Side-chain swaps in a minibinder against a nuclear transport factor 2 family protein

The target, a protein of this family from Actinomycetes or possibly one domain of it: MSQGPIEPGSAEPLSIRWIDRLEIRDVIERSMRYTDDQAGDLLAELFDDDGVLQLAGTVFSGRESIRKMFPAAPRPSWTEPGQLLRQPRAAHRASNPVIDIDGDTATAETDLLVLARDETGRPRITLIARYRDRLRRLHRHQWVITNRTGVSIARPGEEDTDAEWARALERMPEKTRAMFRTH

The starting binder, 69 residues long: MKILPAVLLALLMIKEYGKVDFSKIDLSPKKLEKVIEKANKIYEKNKDDFGAAMEIVAKVIEEIAKEED

The predicted pose of the binder on its target:
Amino acid sequence: MSQGPIEPGSAEPLSIRWIDRLEIRDVIERSMRYTDDQAGDLLAELFDDDGVLQLAGTVFSGRESIRKMFPAAPRPSWTEPGQLLRQPRAAHRASNPVIDIDGDTATAETDLLVLARDETGRPRITLIARYRDRLRRLHRHQWVITNRTGVSIARPGEEDTDAEWARALERMPEKTRAMFRTH
Amino acid sequence: MKILPAVLLALLMIKEYGKVDFSKIDLSPKKLEKVIEKANKIYEKNKDDFGAAMEIVAKVIEEIAKEED
């Protein structure tokens, strides 16, 4: 049943190369779901042991740091029968991943929108951002993220990759007061 | 005022994940400034557990929101 190892850089069938791309996309999509669910344990397992996650200038180095990005709280297991999915309050939507594979390493650049409901229950886009991922093959059929940097999509003329995050925070307090006044 | 990068991320996550019901509180500019000052101190002391620090900040937001101006 077992096949011999697939040599990096060999003339592999095109279908095998597309399997790698699908596996990388699956990691990216799982990372969005686990982030929505605040599932730090599951999110951390998508990273290399020494993997790094950087968001808005904050750096989480290693799986334990990434696991602790979210509070330790019980959540339904996806694998348990009869568990109802909790409706997450935030929705990360990944699209347009550009994946470049070089043997046992890869890069992915993925656009994302974050949606959340405002205080009236209406969905709003709260962030427009991009993930820049580096990945490596850990095992056959298993890719892990070695570095993820989340950046906001800057407005024209901005030089700081964190500028949109700072402006979003400054506007958030004003929007909070406005939420009580709904039109 | 200076806002630590960790605090910026924490505040965005608190809002995004609904850890505080902002429809039921009001943060004046002075209250927000106080939240940021306390959050900075919390994250300086809790560098190794971002999630736990975020829970503390969420409670601080609710406590400060109840203060009289």

In the starting complex, binder helix 1 ran from the target's strand residues L55, T58 and F60 toward T35, D36 and Q38, also meeting A168, M172 and M179. Binder helix 3 lay against target F60, K68, M69 and P71. All structures and binding outcomes here came from prediction, and none was measured. Each trial altered the working design, meaning the best binder up to that point.

Trial 1. K19Y was tried, and predicted binding rose. The lysine, in the loop after helix 1, had hydrogen-bonded to target Q38. Tyrosine kept that bond and also lay against target Q38, P71 and W78, probably gaining by offering a broad ring along with a polar tip. The binder shifted, making new contacts with target T176, M179 and F180. K19Y was carried forward.

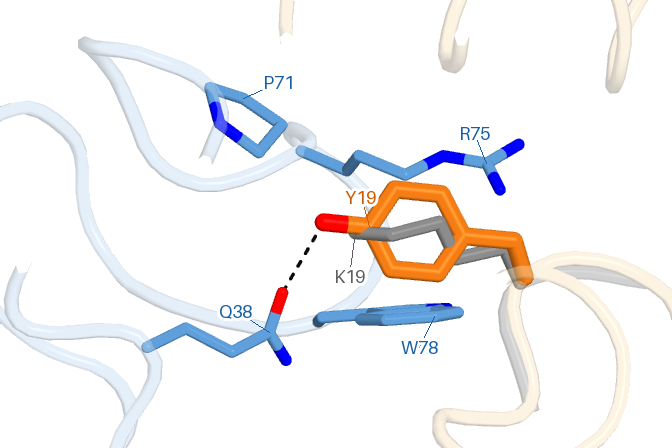
K19Y beside target Q38, P71, R75 and W78, with the old side chain gray, the new one orange and target residues blue. The close-ups each come from a single predicted structure, whose polar contacts are dashed; a bond that most other predictions lack is treated as absent in the text.

Trial 2. With M13Q in place, the binder was predicted to underperform the working design. The helix 1 methionine had rested on target F70, whereas glutamine only grazed M69 and F70. A polar amide was probably a poor partner for these greasy side chains. The binder also moved, gaining some contacts but losing hydrogen bonds to target T126 and T176.

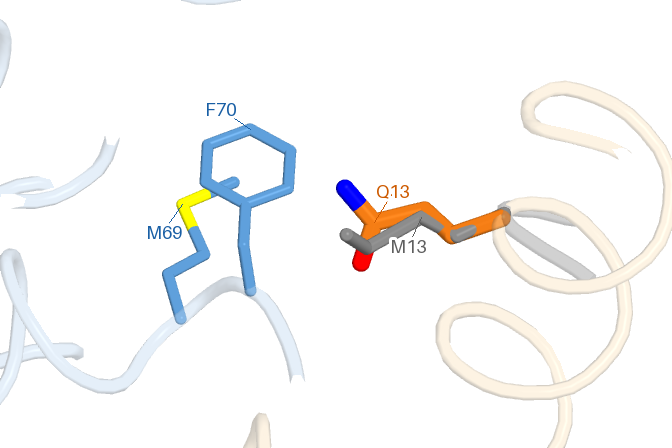
M13Q with target M69 and F70.

Trial 3. L8F/E62L produced about the same modelled binding as the working design. In helix 1, F8 kept the leucine's contact with target W165 and added A56, while in helix 3, L62 reached target W78. As the binder shifted, however, contacts with target R171, T176 and M179 disappeared. Gains and losses may have cancelled, and the pair was not kept.

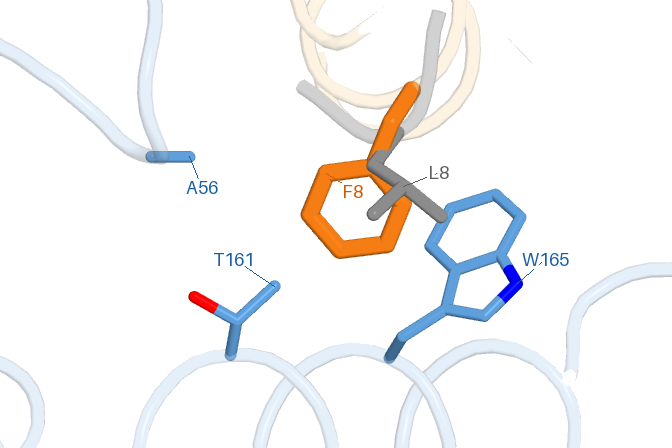
L8F with target A56, T161 and W165.

Trial 4. K15I/I56L was tried, and binding rose in the model. K15, in helix 1, had touched target R171 and hydrogen-bonded to its backbone. Isoleucine instead met target M172 and F180, nonpolar partners suited to a branched hydrocarbon. Position 56 had no lasting target contact before or after, so I15 seemed the likelier cause, but it was not tested alone and the binder shifted too. Both swaps were kept.

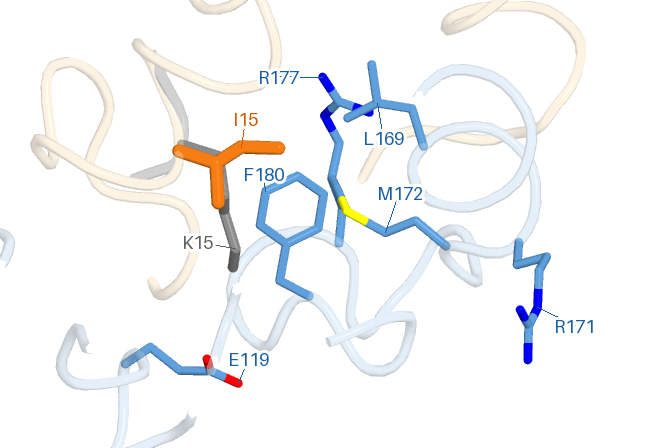
K15I with target R171, M172 and F180 among its neighbors.

Trial 5. With L12F/Y17A/F22M, predicted binding fell far below that of the working design. Y17, in helix 1, had hydrogen-bonded to the backbone of target T35 and nestled among D36, Q38, F70 and A90. Alanine was too short to replace it and only brushed target Q38 and R89. F12 met target A168 instead of W165, and loop residue 22 lost target M172. Removing the tyrosine looked costly, though any of the three could have contributed.

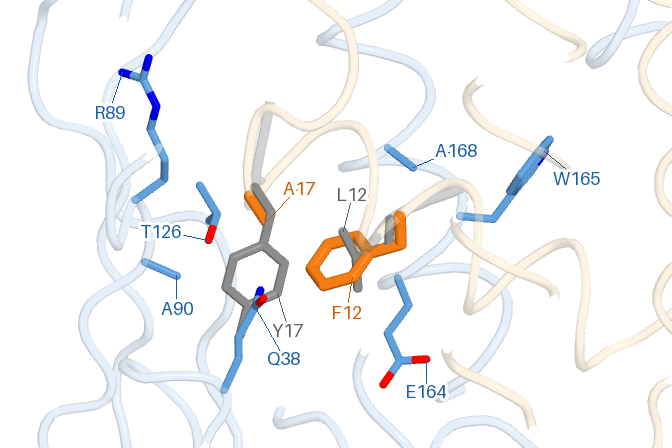
Y17A and L12F with target Q38, R89, A90, W165 and A168.

Trial 6. L8F/D48V/F50I produced a large loss in predicted binding, and the binder could no longer be placed reliably. L8 and D48 had been marginal contacts, but F50, in helix 3, had covered target T58, F60 and M69. Since L8F had been tolerated in trial 3, losing the ring at 50 was a plausible cause, though an unproven one.

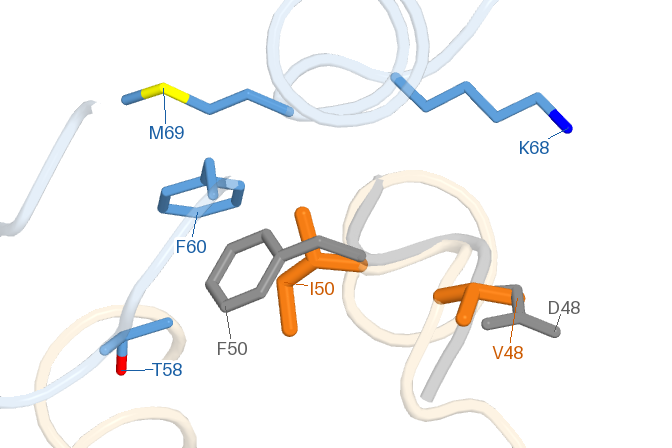
F50I and D48V, overlaid on the earlier design's pose, with target T58, F60, K68 and M69.

Trial 7. I3T/L11Y was tried, and computed binding dropped steeply, leaving no dependable model of the complex. I3, near the N-terminus, had made no stable target contact, while L11, in helix 1, had leaned on target L169. A larger, more polar tyrosine may have fitted that spot badly, but the old contacts alone did not explain so large a fall.

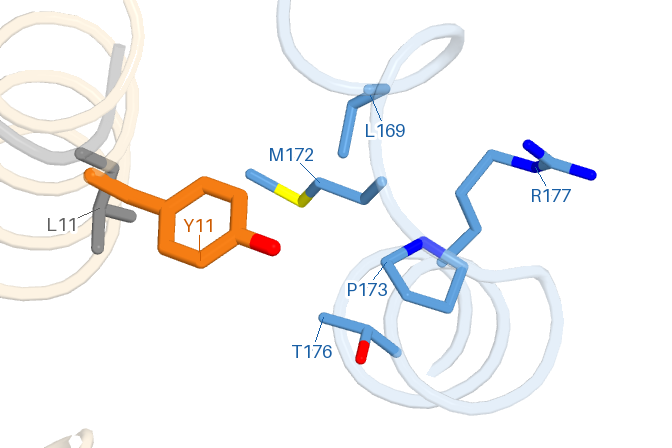
L11Y with target L169, M172 and T176.

Trial 8. With Y17R/E55A, the binder fell short of the working design in the prediction. Arginine hydrogen-bonded to the backbone of target T35 and to D36, and its own backbone bonded to R89, but it lacked the tyrosine's contacts with F70 and A90. In helix 3, A55 retained little of the glutamate's contact with target P71. Added hydrogen bonds apparently did not repay the lost packing.

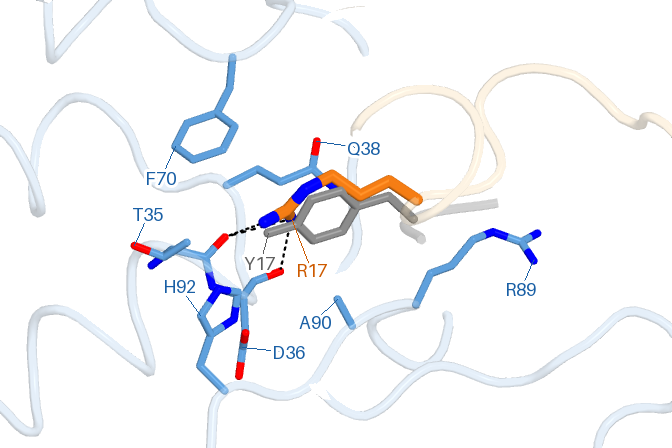
Y17R with target T35, D36, Q38, F70, R89 and A90.

Trial 9. Y19L/D26S produced a loss in predicted binding. Leucine kept only target P71, giving up the tyrosine's contacts and hydrogen bonds with Q38 and R75. Nearby, binder Y17 lost target D36 and A90. Loop position 26 was peripheral either way, with serine just skimming target M179, so the missing ring and hydroxyl at 19 were the likelier explanation.

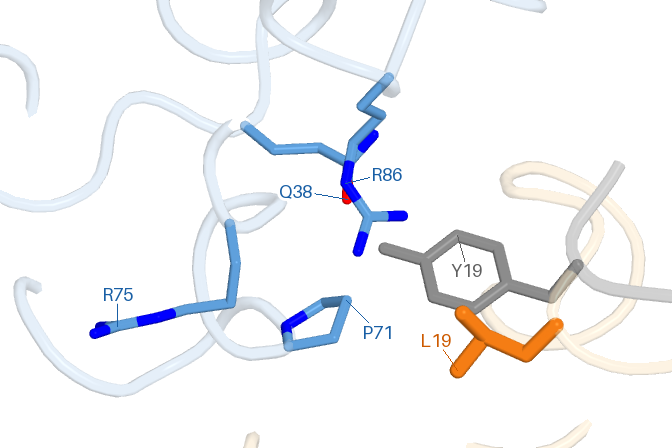
Y19L with target Q38, P71 and R75.

Trial 10. P29T was tried, and modelled binding held about steady. This helix 2 proline had no persistent target contact in the working design, and threonine came only lightly against target M179. A position at the rim apparently had little to gain or lose from this swap, and proline stayed.

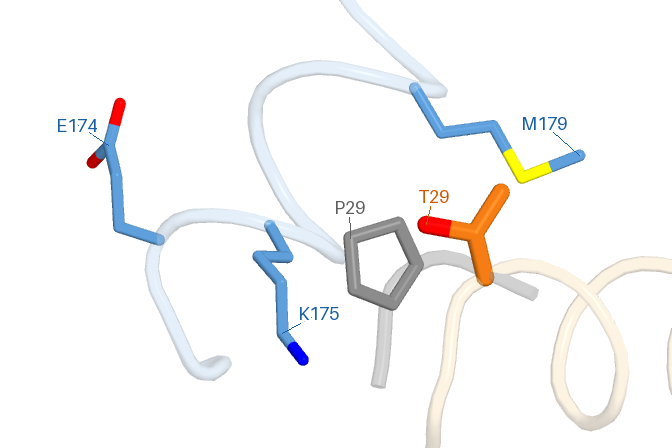
P29T with target E174, K175 and M179.

Trial 11. With L8K/L12I/L32V, the binder was predicted to outperform the working design. L8 had only grazed target A166, whereas K8 lay against W165, as a lysine's long hydrocarbon stem can do on an aromatic ring. I12 kept target W165 and added E164 and A168. In helix 2, V32 met target M179 and F180, where leucine had made no lasting contact. Binder L11 also gained target W165. This broader packing probably helped, though no single swap could be credited, and all three were carried forward.

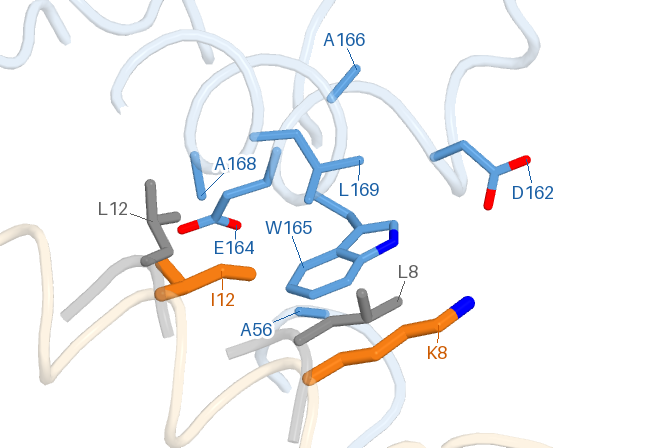
L12I and L8K with target D162, E164, W165 and A168.

Trial 12. L11K/D48F/E55D produced a severe loss in computed binding, with no trustworthy placement of the binder. L11 had sat against target W165 and F180, so lysine may have brought a charge into a nonpolar contact. The shorter D55 might also have failed to reach target P71, and F48 added bulk near target K68. These effects could not be separated.

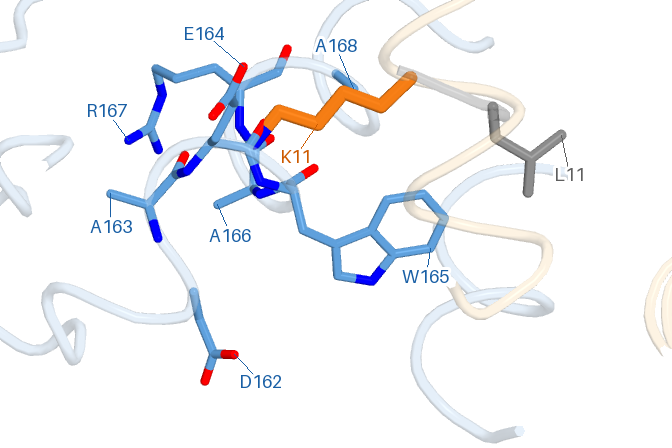
L11K, overlaid on the earlier design's pose, with target E164, W165 and A168.

Trial 13. K8F was tried, and predicted binding dropped. Phenylalanine still touched target W165 and added E164, while binder Y19 lost a hydrogen bond to the backbone of target R75. The local contacts did not explain the decline. Lysine's charge may have suited the nearby acidic target residues D162 and E164, although no salt bridge was seen.

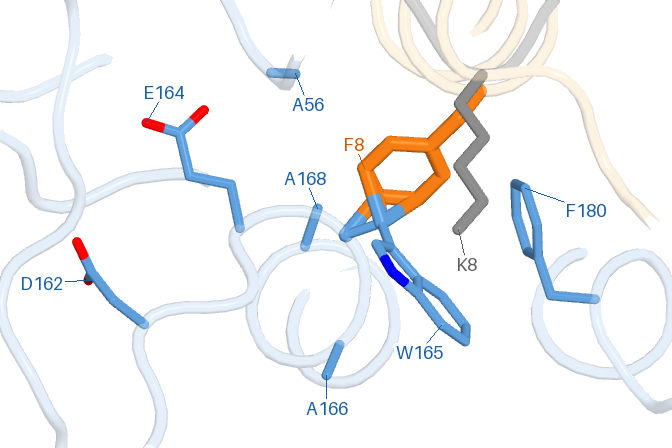
K8F with target D162, E164 and W165.

Trial 14. With K2L/K8M/I36H, the binder fell far behind the working design in the model. M8 did not hold target W165, and binder L11 lost it too. In helix 2, I36 had rested against target F180 and H183, but the more polar histidine hardly reached F180. Position 2 gave up only a faint contact with target H183. Loosening around both W165 and F180 probably accounted for the fall.

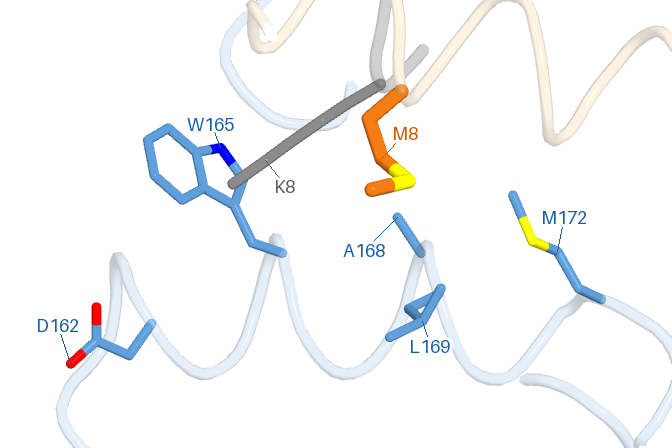
K8M with target D162, W165 and A168.

Trial 15. L9W/Y19F/D21L produced a large loss in predicted binding. W9 touched the same target residues as leucine, L55, T58 and F60, but binder F50 lost target M69, perhaps through crowding. F19 stayed against target Q38 and P71 but, lacking a hydroxyl, lost the hydrogen bond to Q38, and the bonds to R75 went too. Loop position 21 made no stable contact with either side chain.

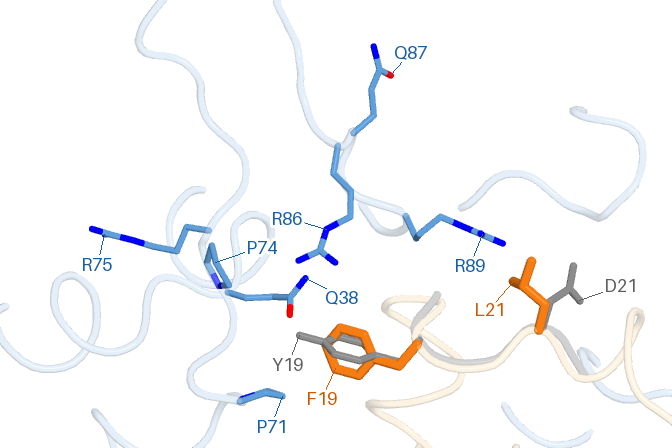
Y19F and D21L with target Q38, P71, R75 and R89.

Trial 16. K8F/E16N/Y19F was tried, and modelled binding dropped. In helix 1, N16 removed a negative charge near target E164, traded contact with target A90 for A116, and hydrogen-bonded to T126 and R171. F8 touched target W165 and F180, but binder L11 lost W165, and F19 again lacked the tyrosine's hydrogen bonds. K8F had already done worse alone, so any benefit of E16N could have been masked.

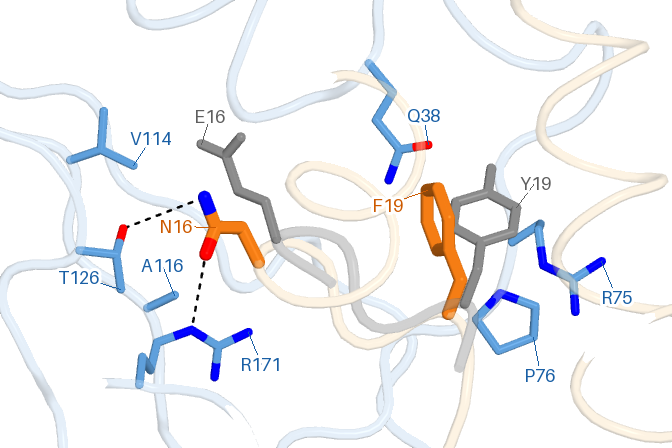
E16N and Y19F with target Q38, R75, A116, T126 and R171.

Trial 17. With L9V/I36M/D49Q, predicted binding was far below that of the working design, and the binder's position became uncertain. L9 had spanned target L55, T58 and F60, I36 had met F180 and H183, and loop residue D49 had lain against K68. Valine may have been too short, and glutamine removed a charge complementary to that lysine, but no swap was isolated.

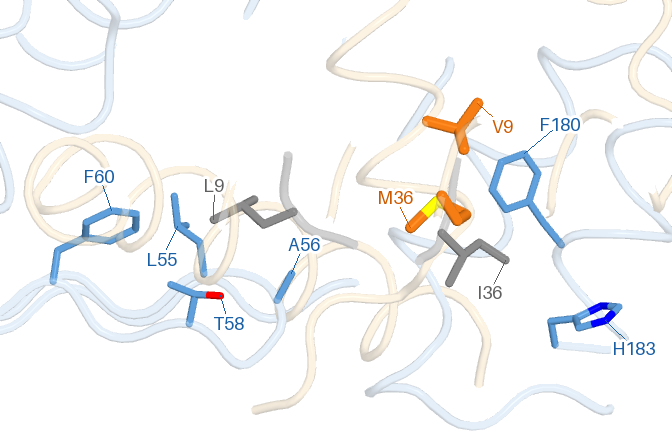
L9V and I36M, overlaid on the earlier design's pose, with target L55, T58, F60, F180 and H183.

The best design was that of trial 11, carrying L8K/L12I/K15I/K19Y/L32V/I56L. It was predicted to bind far better than the start, with a confidently modelled interface: MKILPAVKLALIMIIEYGYVDFSKIDLSPKKVEKVIEKANKIYEKNKDDFGAAMELVAKVIEEIAKEED

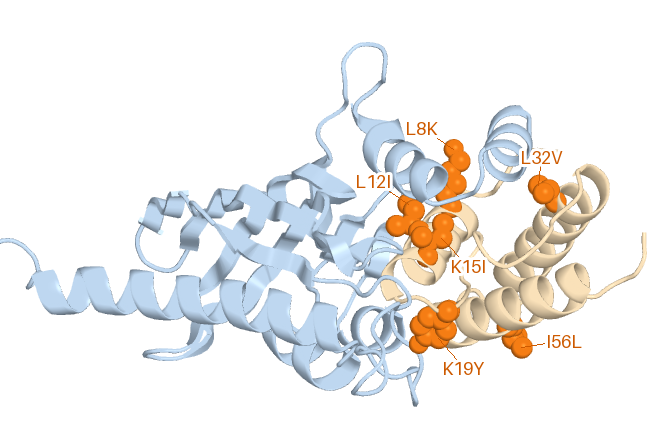
The final complex, with the target pale blue, the binder pale orange and side chains that differ from the start as orange spheres.

The predictions favored tyrosines at binder positions 17 and 19, on the target surface around Q38, F70 and P71, where each supplied both a ring and hydrogen bonding. They also favored nonpolar cover of the neighboring patch: binder M13 against target F70, and binder L9 and F50 across target L55, T58, F60 and M69. Around target W165, A168, M172, M179 and F180, they favored aliphatic side chains at binder positions 11, 12, 15, 32 and 36, with lysine at 8 beside W165. Binder D49 and E55 remained against target K68 and P71.

In the predictions, the swaps to avoid were glutamine at 13 and phenylalanine in place of K8, each tested alone. Replacing either tyrosine, resizing L9 or F50, or putting more polar residues at 11 or 36 also accompanied losses, but only in combinations, so those cautions were less certain.